# Reading an Acidic Helix: Mutations in a Nanobody Interface

An aspartate sits among leucines on a helix of this target, a single negative charge in a largely greasy surface. A binder must cover the leucines without leaving the acid unanswered. The target is a DUF3223 domain-containing protein from Micrococcales, and the binder is a nanobody, which meets it mainly through three variable loops, CDR1 to CDR3.

Target sequence: MSITINDESFPSQKAARARAGEILHRHPLMEPITGPDLDFVLALFLQHPRAHQKAGTGLRHFVVGNSLHGPVLNFFVVRTDGTYDDFSIKQCVAAAACNTDTKELR

Starting nanobody sequence: QVQLVESGGGLVQPGGSLRLSCAASRSLSDFFRMGWYRQAPGKERESVASHWSNDEITYADSVKGRFTISRDNAKNTVYLQMNSLKPEDTAVYYCTTVDRVLLGRSWGQGTQVTVSS

Backbone model:
Amino acid sequence: MSITINDESFPSQKAARARAGEILHRHPLMEPITGPDLDFVLALFLQHPRAHQKAGTGLRHFVVGNSLHGPVLNFFVVRTDGTYDDFSIKQCVAAAACNTDTKELR
Amino acid sequence: QVQLVESGGGLVQPGGSLRLSCAASRSLSDFFRMGWYRQAPGKERESVASHWSNDEITYADSVKGRFTISRDNAKNTVYLQMNSLKPEDTAVYYCTTVDRVLLGRSWGQGTQVTVSS
Repeated sequence: MSITINDESFPSQKAARARAGEILHRHPLMEPITGPDLDFVLALFLQHPRAHQKAGTGLRHFVVGNSLHGPVLNFFVVRTDGTYDDFSIKQCVAAAACNTDTKELR
Repeated sequence: QVQLVESGGGLVQPGGSLRLSCAASRSLSDFFRMGWYRQAPGKERESVASHWSNDEITYADSVKGRFTISRDNAKNTVYLQMNSLKPEDTAVYYCTTVDRVLLGRSWGQGTQVTVSS
């Protein structure tokens, strides 16, 4: 089953998570993500089951940061009011896999 | 809901220029991203240029130096200036937005750009 994120198809959830992991490791911590990777991170975030709750007052930018529970990197959404929340890559990818039929535009 | 109306497409010879416009029915400050995608026959749709809410701009490698995205906040309009056009740029060009709060992606109906001798 293929999974589409940012108009790119992945053969598995593992492959999609690997792409997100590459992005996590190439951005400076706690700085706004910019450049071509931002398209992917936004598309990934929009797949999250609780994206609306996590967006809060509205999207300001995304950062890479350390998890509060260990040395693991994670994405964070930063809101227009300056608050922030993390979002799970695994949950985003799993949701994208469930919604593949509604996300393909072929 | 937002309505996006593209204009400015057409037929042009290689090396020519076109300027695409996208008029939005709401303030551009409502959007986290506003930009242009394109889809050529038989190919996947691809991002061309994006204007982000923090005024950062991103371009696909294939158009850097030739295309310029800009906006006029007073007119709620985003532009794509396309110079030095090549046959490979032939595609339907779509204006697209992501709302900062509602998170919905919206798309225009598209405008055809054809570059041929």

Residues are numbered sequentially along each chain. All structures and binding outcomes here are a prediction model's presumably reasonable estimates, not measurements.

The aspartate is target Asp39. In the starting design, binder Arg33 (CDR1) formed a salt bridge with it, and binder Trp52 (CDR2) packed against it and its neighbors Leu38 and Leu42. Binder Leu103 (CDR3) covered a second greasy patch around target Phe45 and Leu46. Each design below alters the best design so far, and its mutations are carried forward only if predicted binding improves.

## Phe32 to Leu with Arg100 to Lys

The Phe32 to Leu, Arg100 to Lys variant was predicted to show far weaker binding than the starting design, so neither mutation was kept. Phe32, in CDR1, had packed on target Leu42, Leu59, His61 and Phe62. Arg100, in CDR3, had packed on target Gly58, Leu59 and Thr80, with a backbone-to-backbone hydrogen bond to Leu59. The model could not place either replacement with confidence. Losing the aromatic ring at 32 may have hurt, but the two changes cannot be separated.

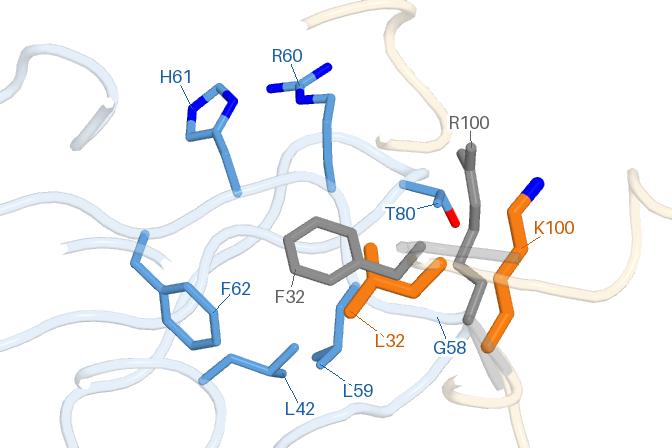
Phe32 to Leu and Arg100 to Lys, with the old side chains gray, the new ones orange and target residues including Leu42, Leu59 and Phe62 blue. These views use one predicted model apiece and draw its polar contacts as dashes; only those that persist from model to model count as bonds in the text.

## Trp52 to Tyr with Arg100 to Ser

With Trp52 to Tyr and Arg100 to Ser, the binder appeared, in the model, to bind the target more tightly, and both mutations were kept. Tyr52 still packed on target Leu38 and Leu42 and now hydrogen-bonded to Asp39. Ser100 gave up arginine's side-chain packing but kept the backbone bond to Leu59. Binder Thr58 also gained a hydrogen bond to Asp39. Tyrosine offers both a ring and a polar hydroxyl, a plausible match for leucines beside an acid, though either mutation could account for the gain.

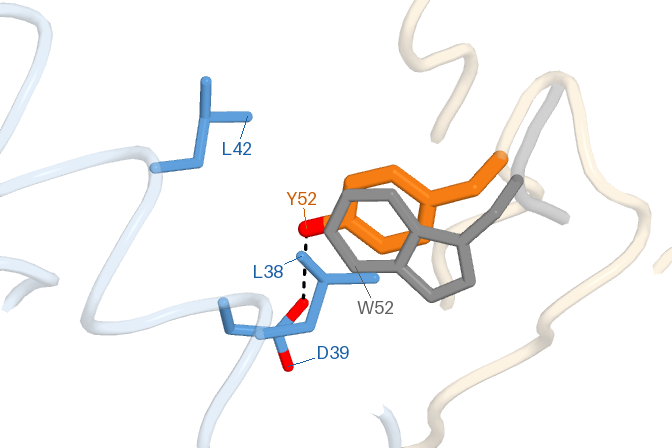
Trp52 to Tyr beside target Leu38, Asp39 and Leu42.

## Arg33 to Lys with Thr58 to Arg

With Arg33 to Lys and Thr58 to Arg, the binder was predicted to grip the target much worse, and the best design so far stood. Lys33 kept the salt bridge to target Asp39 but lost arginine's packing on Leu42. Arg58, in CDR2, made its own salt bridge to Asp39 and packed on Gly35 and Pro36. On paper the charges were well matched, so the contacts do not explain so large a loss.

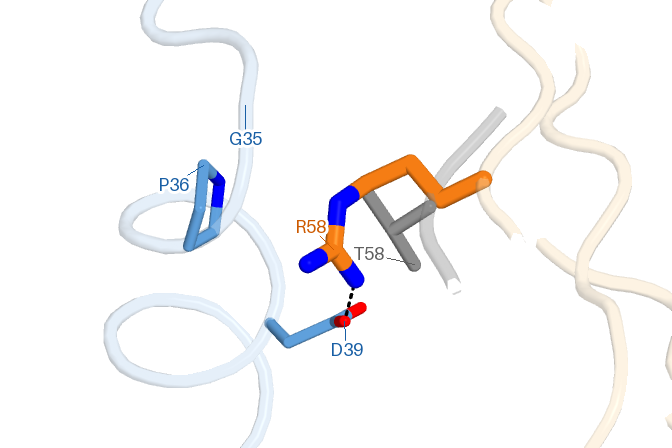
Thr58 to Arg beside target Gly35, Pro36 and Asp39.

## Tyr52 to Phe

It was through Tyr52 to Phe that the binder was modified, and its predicted affinity for the target fell. The mutation was dropped. Phe52 packed on target Leu38 and Asp39, but the hydrogen bond to Asp39 and the packing on Leu42 were gone. Binder Ser50 picked up a hydrogen bond to Asp39, evidently without making up the difference. Phenylalanine has no hydroxyl, so the likely cost was a polar partner for the acid.

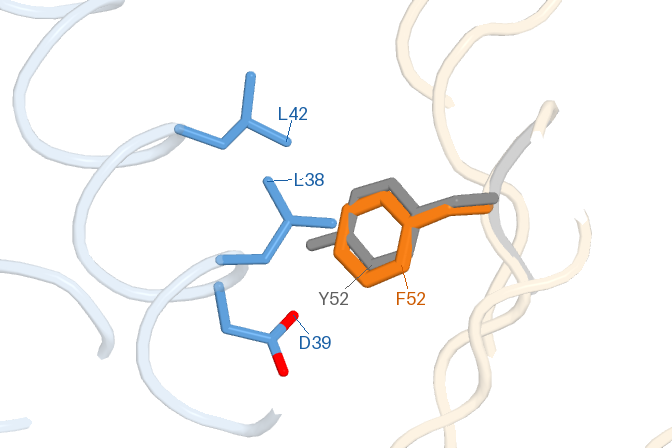
Tyr52 to Phe beside target Leu38, Asp39 and Leu42.

## Arg33 to Pro

Were the binder to take on Arg33 to Pro, the predicted result would be a large loss of binding; arginine therefore stayed. Arg33 had paired with target Asp39 and packed on Leu42, whereas Pro33 made only marginal contact with Leu38 and Asp39. The whole binder shifted, and Thr58 lost its contacts with Gly35 and Asp39. Proline carries no charge to answer the aspartate, which probably contributed.

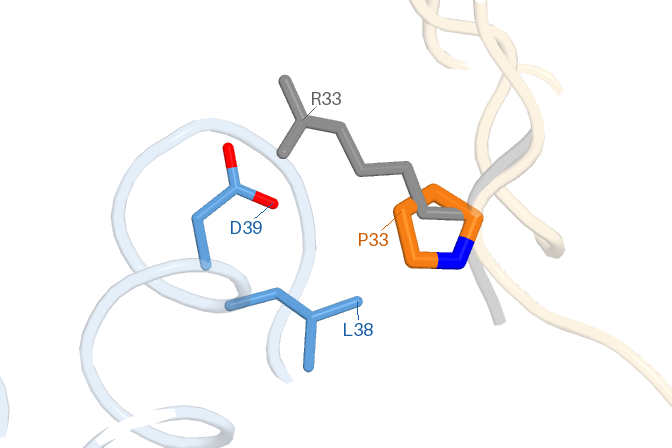
Arg33 to Pro beside target Leu38 and Asp39, with the old binder laid onto the new pose.

## Thr58 to Asn with Arg105 to Ile

The predicted outcome of Thr58 to Asn with Arg105 to Ile was a gain in binding to the target, and both mutations joined the best design so far. Asn58 used its side chain to hydrogen-bond to the backbone of target Gly35, while still packing there. In CDR3, Arg105 had held no steady contact, and Ile105 packed on target Leu46. A greasy side chain suits a leucine better than a charged one does, but the gain cannot be assigned to either mutation alone.

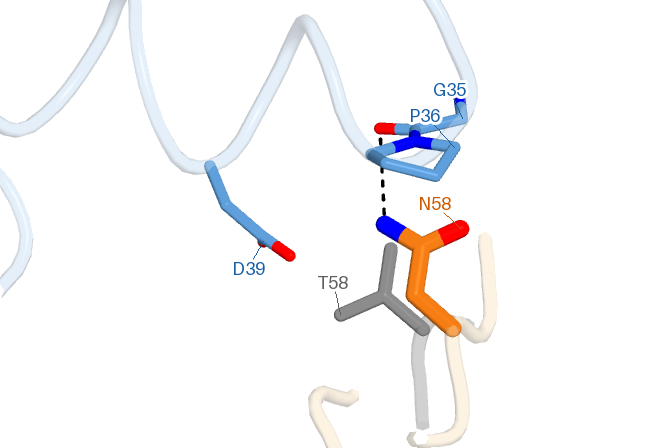
Thr58 to Asn beside target Gly35, Pro36 and Asp39.

## Phe32 to Arg with Glu56 to Asp

The Phe32 to Arg, Glu56 to Asp variant was predicted to show far weaker binding than the best design so far, and was set aside. Phe32 had packed on target Leu42, Leu59, Arg60, His61 and Phe62. Glu56, in CDR2, had packed on Thr34 and hydrogen-bonded to the backbone of Gly35. Neither new side chain had a reliable modelled position. An arginine at 32 would bring positive charge near target Arg60, a possible penalty, but the shortened acid at 56 changed too.

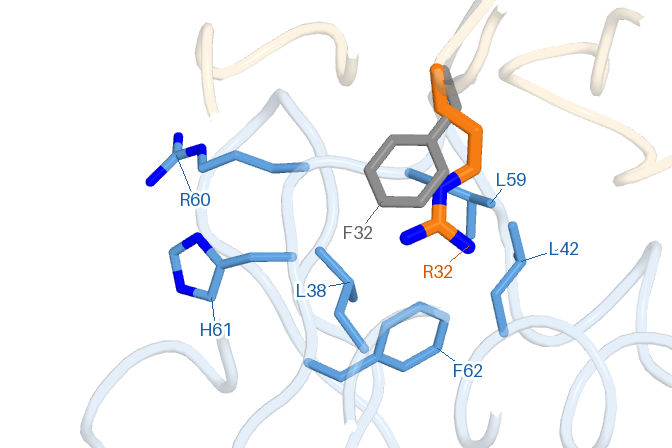
Phe32 to Arg, laid onto the earlier design's pose, beside target Leu42, Leu59, Arg60 and Phe62.

## Phe32 to Tyr with Leu103 to Gly

With Phe32 to Tyr and Leu103 to Gly, the binder appeared, by prediction, to bind the target far less tightly, and neither mutation was retained. Tyr32 kept most of phenylalanine's packing, losing only target His61. Leu103 had packed on Phe45, Leu46, Ala51, Ala55 and Leu59; Gly103 had little more than a brush with Leu46. Glycine has no side chain to fill that space, so position 103 is the likelier source of the loss, though the pair leaves this unproven.

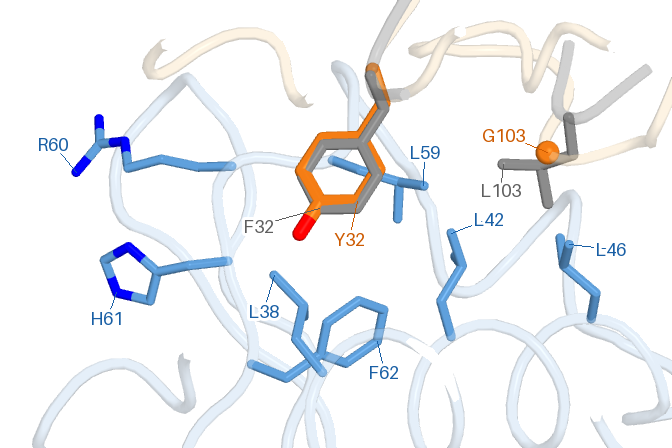
Phe32 to Tyr and Leu103 to Gly beside target Leu42, Leu46, Leu59 and His61.

## Arg33 to Ser with Tyr52 to Trp

With Arg33 to Ser and Tyr52 to Trp, the binder was predicted to grip the target much worse, so both were discarded. Arg33 had been packing on target Leu42, and Tyr52 had packed on Leu38 and hydrogen-bonded to Asp39. The model gave no dependable placement for Ser33 or Trp52. Serine is small and uncharged, a poor stand-in for arginine, but this pair alone cannot show which change did the harm.

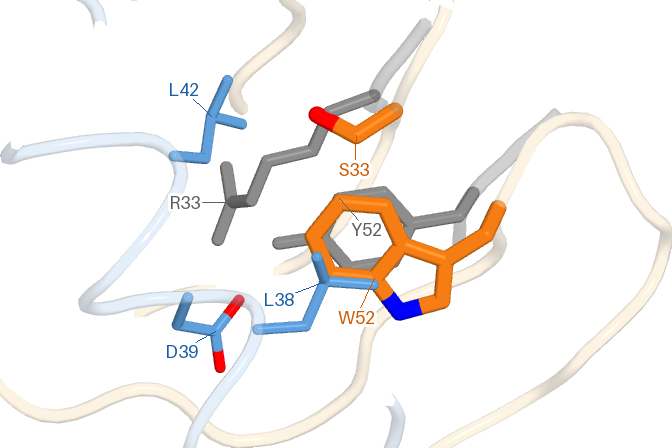
Arg33 to Ser and Tyr52 to Trp beside target Leu38, Asp39 and Leu42.

## Ser100 to Val with Leu103 to Phe

It was through Ser100 to Val and Leu103 to Phe that the binder was modified, and its predicted affinity for the target fell. Neither was carried forward. Val100 kept the backbone bond to target Leu59 and added packing on Gly58. Phe103 held on to Leu46 and Ala51 and reached His52, but lost Phe45, Ala55 and Leu59. The larger ring may simply fit this patch less well than leucine.

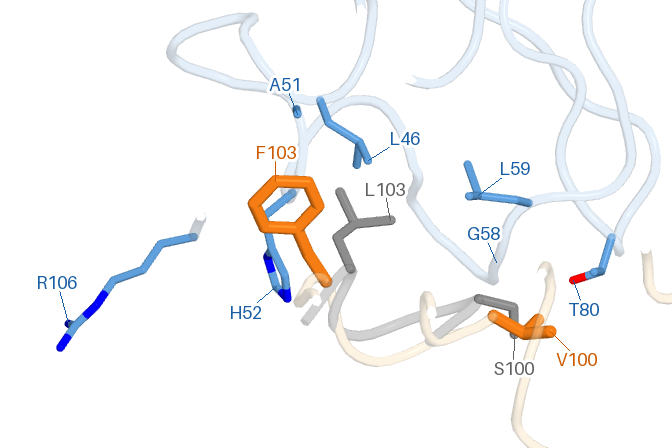
Ser100 to Val and Leu103 to Phe beside target Leu46, Ala51, His52 and Leu59.

## Tyr52 to Leu with Asn58 to Arg

Were the binder to take on Tyr52 to Leu and Asn58 to Arg, the predicted result would be a large loss of binding, and the best design so far was unchanged. Leu52 still packed on target Leu38 but could not hydrogen-bond to Asp39. Arg58 formed a salt bridge with Asp39 and packed on Gly35 and Pro36, giving up asparagine's bond to the Gly35 backbone. Arg33 also lost its packing on Leu42. The new salt bridge evidently did not compensate.

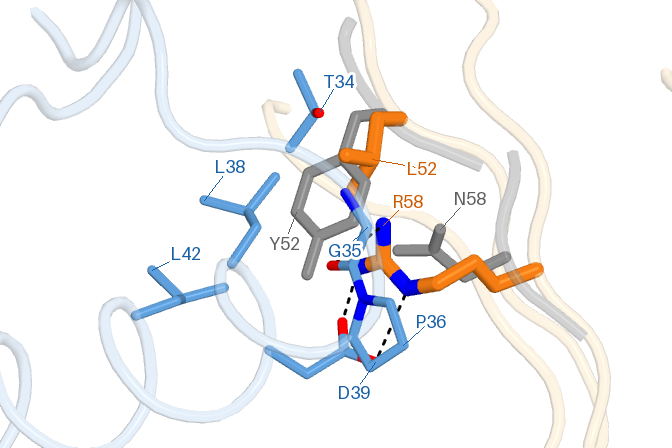
Tyr52 to Leu and Asn58 to Arg beside target Gly35, Pro36, Leu38 and Asp39.

## Arg33 to Tyr with Tyr52 to Arg

The predicted outcome of Arg33 to Tyr with Tyr52 to Arg was a severe loss of binding to the target, and neither was adopted. The design amounts to a swap of the two side chains that face target Leu38, Asp39 and Leu42. The model settled on no trustworthy position for either. The same chemistry was present, so its placement probably matters as well as its presence.

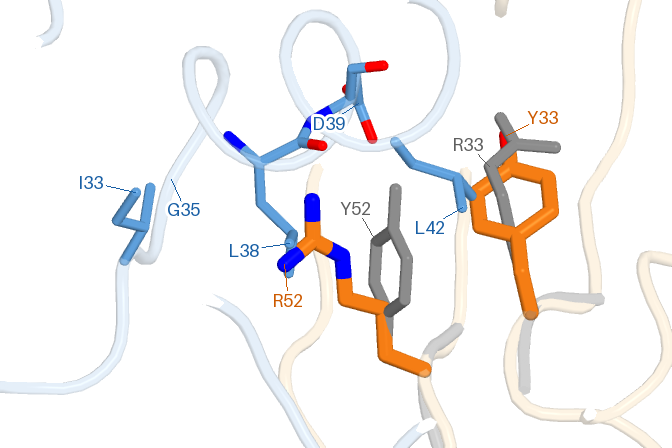
Arg33 to Tyr and Tyr52 to Arg, laid onto the earlier design's pose, beside target Leu38, Asp39 and Leu42.

## Tyr52 to Ser with Leu103 to Asp

The Tyr52 to Ser, Leu103 to Asp variant was predicted to show far weaker binding than the best design so far, and was rejected. Tyr52 had covered target Leu38 and bonded to Asp39; Leu103 had filled the patch of Phe45, Leu46, Ala51, Ala55 and Leu59. Neither replacement was confidently placed. A charged aspartate is ill suited to such greasy surroundings, though the loss of the tyrosine ring may have contributed.

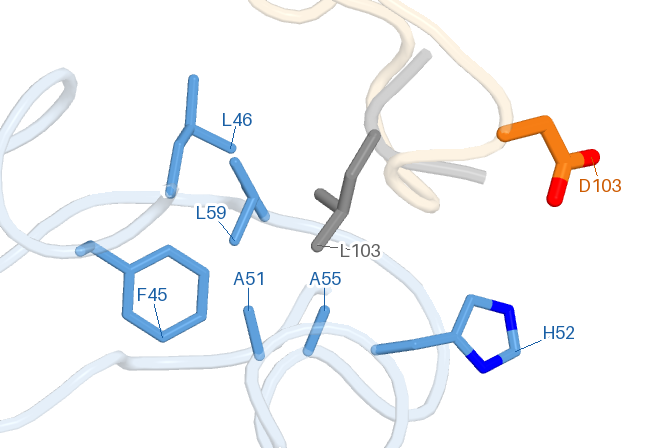
Leu103 to Asp, laid onto the earlier design's pose, beside target Phe45, Leu46, Ala51 and Leu59.

## Leu102 to Thr

With Leu102 to Thr, the binder appeared, in the model, to bind the target more tightly, and the mutation was kept. Both the old and the new CDR3 side chain only grazed target His52. The one recorded gain lay elsewhere, where binder Trp107 came to pack on target Leu105. These contacts say little about why threonine helped.

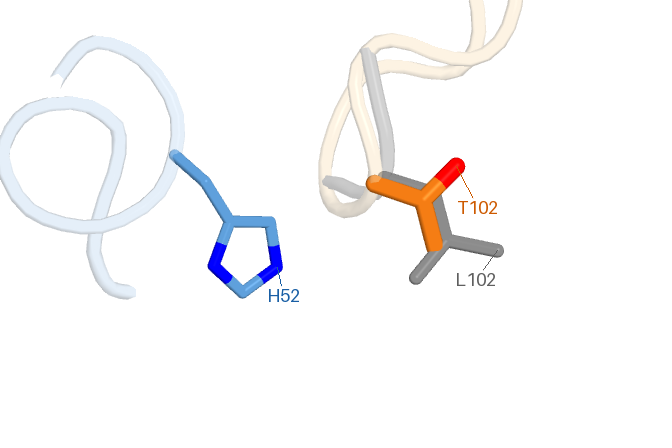
Leu102 to Thr beside target His52.

## Ser100 to Ala with Thr102 to Ser

With Ser100 to Ala and Thr102 to Ser, the binder was predicted to grip the target about the same, so the best design so far was left as it was. Ala100 preserved the backbone bond to target Leu59, and Ser102, like threonine, stayed at the margin of His52. Alanine has no hydroxyl, which suggests that serine's was not essential at position 100.

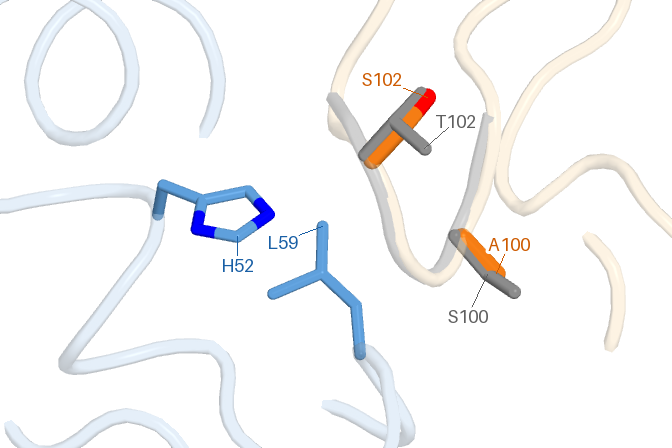
Ser100 to Ala and Thr102 to Ser beside target His52 and Leu59.

## Tyr52 to Asn with Ile105 to Arg

It was through Tyr52 to Asn and Ile105 to Arg that the binder was modified, and its predicted affinity for the target fell sharply. Both were refused. Asn52 packed on target Leu38 without bonding to Asp39, and Arg105 lost isoleucine's packing on target Leu105. Arg33 regained a salt bridge to Asp39, yet Phe32 lost His61 and Phe62. Swapping greasy contact for charge at 105 may have hurt, but so may the missing ring at 52.

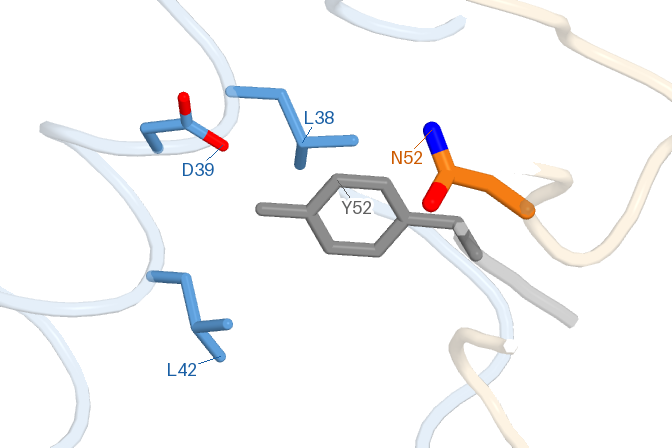
Tyr52 to Asn beside target Leu38, Asp39 and Leu42.

## Val98 to Phe

Were the binder to take on Val98 to Phe, the predicted result would be a large loss of binding, so valine remained. Val98, in CDR3, had been only marginally in touch with target Leu42, whereas Phe98 packed on Leu42, Leu46 and Leu59. Meanwhile Ser50 lost its hydrogen bond to Asp39, Leu103 its packing on Phe45, and Trp107 its packing on Leu105. The added bulk probably disturbed its neighbors more than it helped.

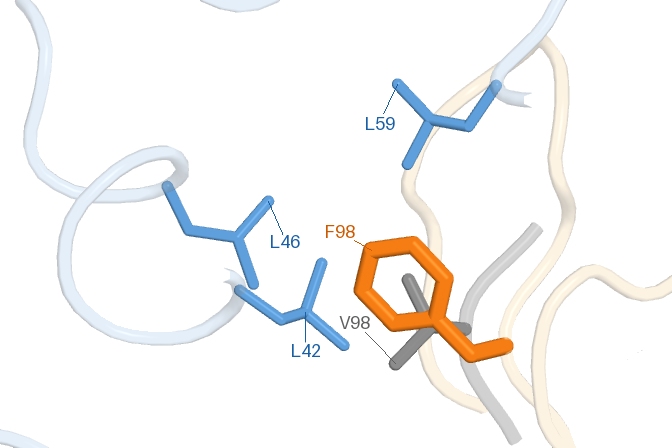
Val98 to Phe beside target Leu42, Leu46 and Leu59.

## Tyr52 to Trp

The predicted outcome of Tyr52 to Trp was no real change in binding to the target, and tyrosine was retained. Trp52 lost the hydrogen bond to Asp39 but packed on Leu38, Asp39 and Leu42, while Arg33 regained its salt bridge to Asp39. Broader packing may have offset the lost bond. Since tryptophan was tolerated here, the earlier loss alongside Arg33 to Ser more likely came from serine.

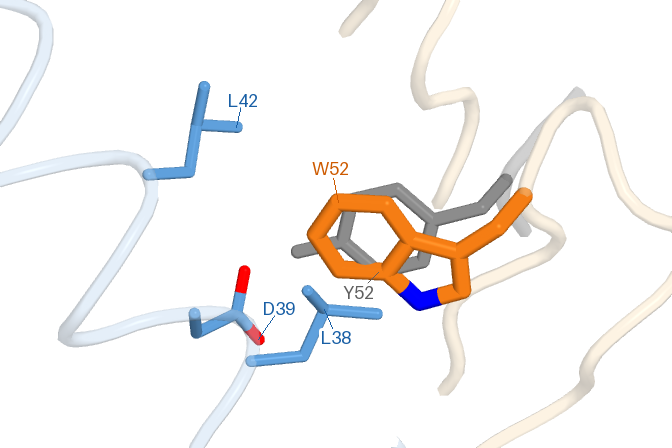
Tyr52 to Trp beside target Leu38, Asp39 and Leu42.

## Ser100 to Trp with Val101 to Asn

The Ser100 to Trp, Val101 to Asn variant was predicted to show far weaker binding than the best design so far, and neither mutation was taken up. Trp100 kept the backbone bond to target Leu59 and added packing on Gly58 and Thr80. Asn101 stayed at the fringe of His52, Gly56, Thr57 and Gly58, much as valine had. More contact did not mean better predicted binding; tryptophan's bulk is one possible cause.

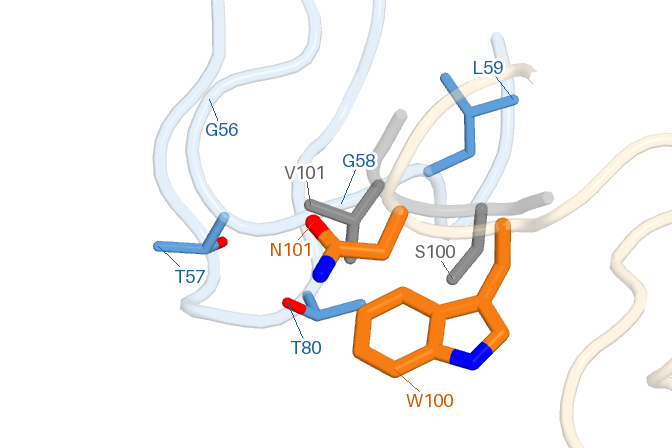
Ser100 to Trp and Val101 to Asn beside target Gly56, Thr57, Gly58, Leu59 and Thr80.

## The Final Design

The overall best was the design completed by Leu102 to Thr. It combines Trp52 to Tyr, Thr58 to Asn, Arg100 to Ser, Leu102 to Thr and Arg105 to Ile, and is predicted to bind far better than the starting design.

Final nanobody sequence: QVQLVESGGGLVQPGGSLRLSCAASRSLSDFFRMGWYRQAPGKERESVASHYSNDEINYADSVKGRFTISRDNAKNTVYLQMNSLKPEDTAVYYCTTVDSVTLGISWGQGTQVTVSS

In its confidently modelled interface, binder Ser50, Tyr52 and Asn58 all hydrogen-bond to target Asp39, and framework Arg45 forms a salt bridge with Asp7.

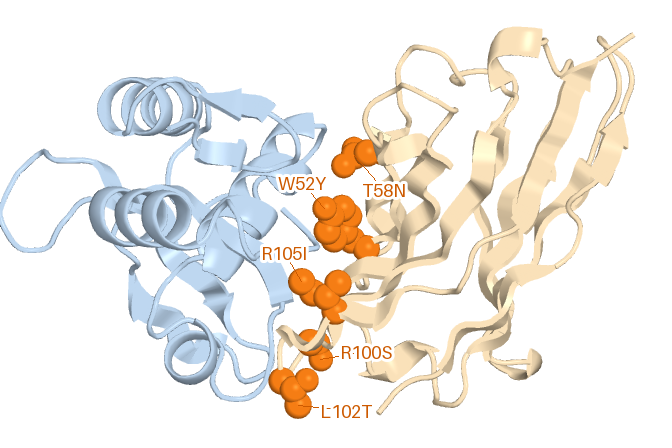
The whole final complex, with the target pale blue, the binder pale orange and the side chains that differ from the start as orange spheres.

## What This Target Wants from a Binder

The predictions favor an aromatic side chain at position 52 that can also satisfy Asp39 or cover the leucines around it. Tyrosine and tryptophan came out level when exchanged alone; phenylalanine was worse. Leucine, arginine, serine and asparagine all accompanied large losses, though always beside a second mutation.

They favor arginine at 33. Proline alone was very costly, and lysine, serine and tyrosine fared badly in pairs. They also favor phenylalanine at 32 and leucine at 103, where every replacement tried was predicted to do worse, again always in company. Valine at 98 should not be enlarged to phenylalanine.

Position 100 seems to want a small side chain, serine or alanine, that leaves the backbone bond to Leu59 in place. Asparagine at 58 and isoleucine at 105 arrived together, so their shares of the gain are unknown. Arginine at 58 is best avoided: it appeared in two heavily weakened designs despite pairing with Asp39. Threonine at 102 helped by itself, for reasons the contacts leave open.

The broader lesson is to answer the lone acid with well-placed polar groups, keep the leucine-rich patches covered by side chains of the right size, and not assume that an extra salt bridge or more packing will improve binding.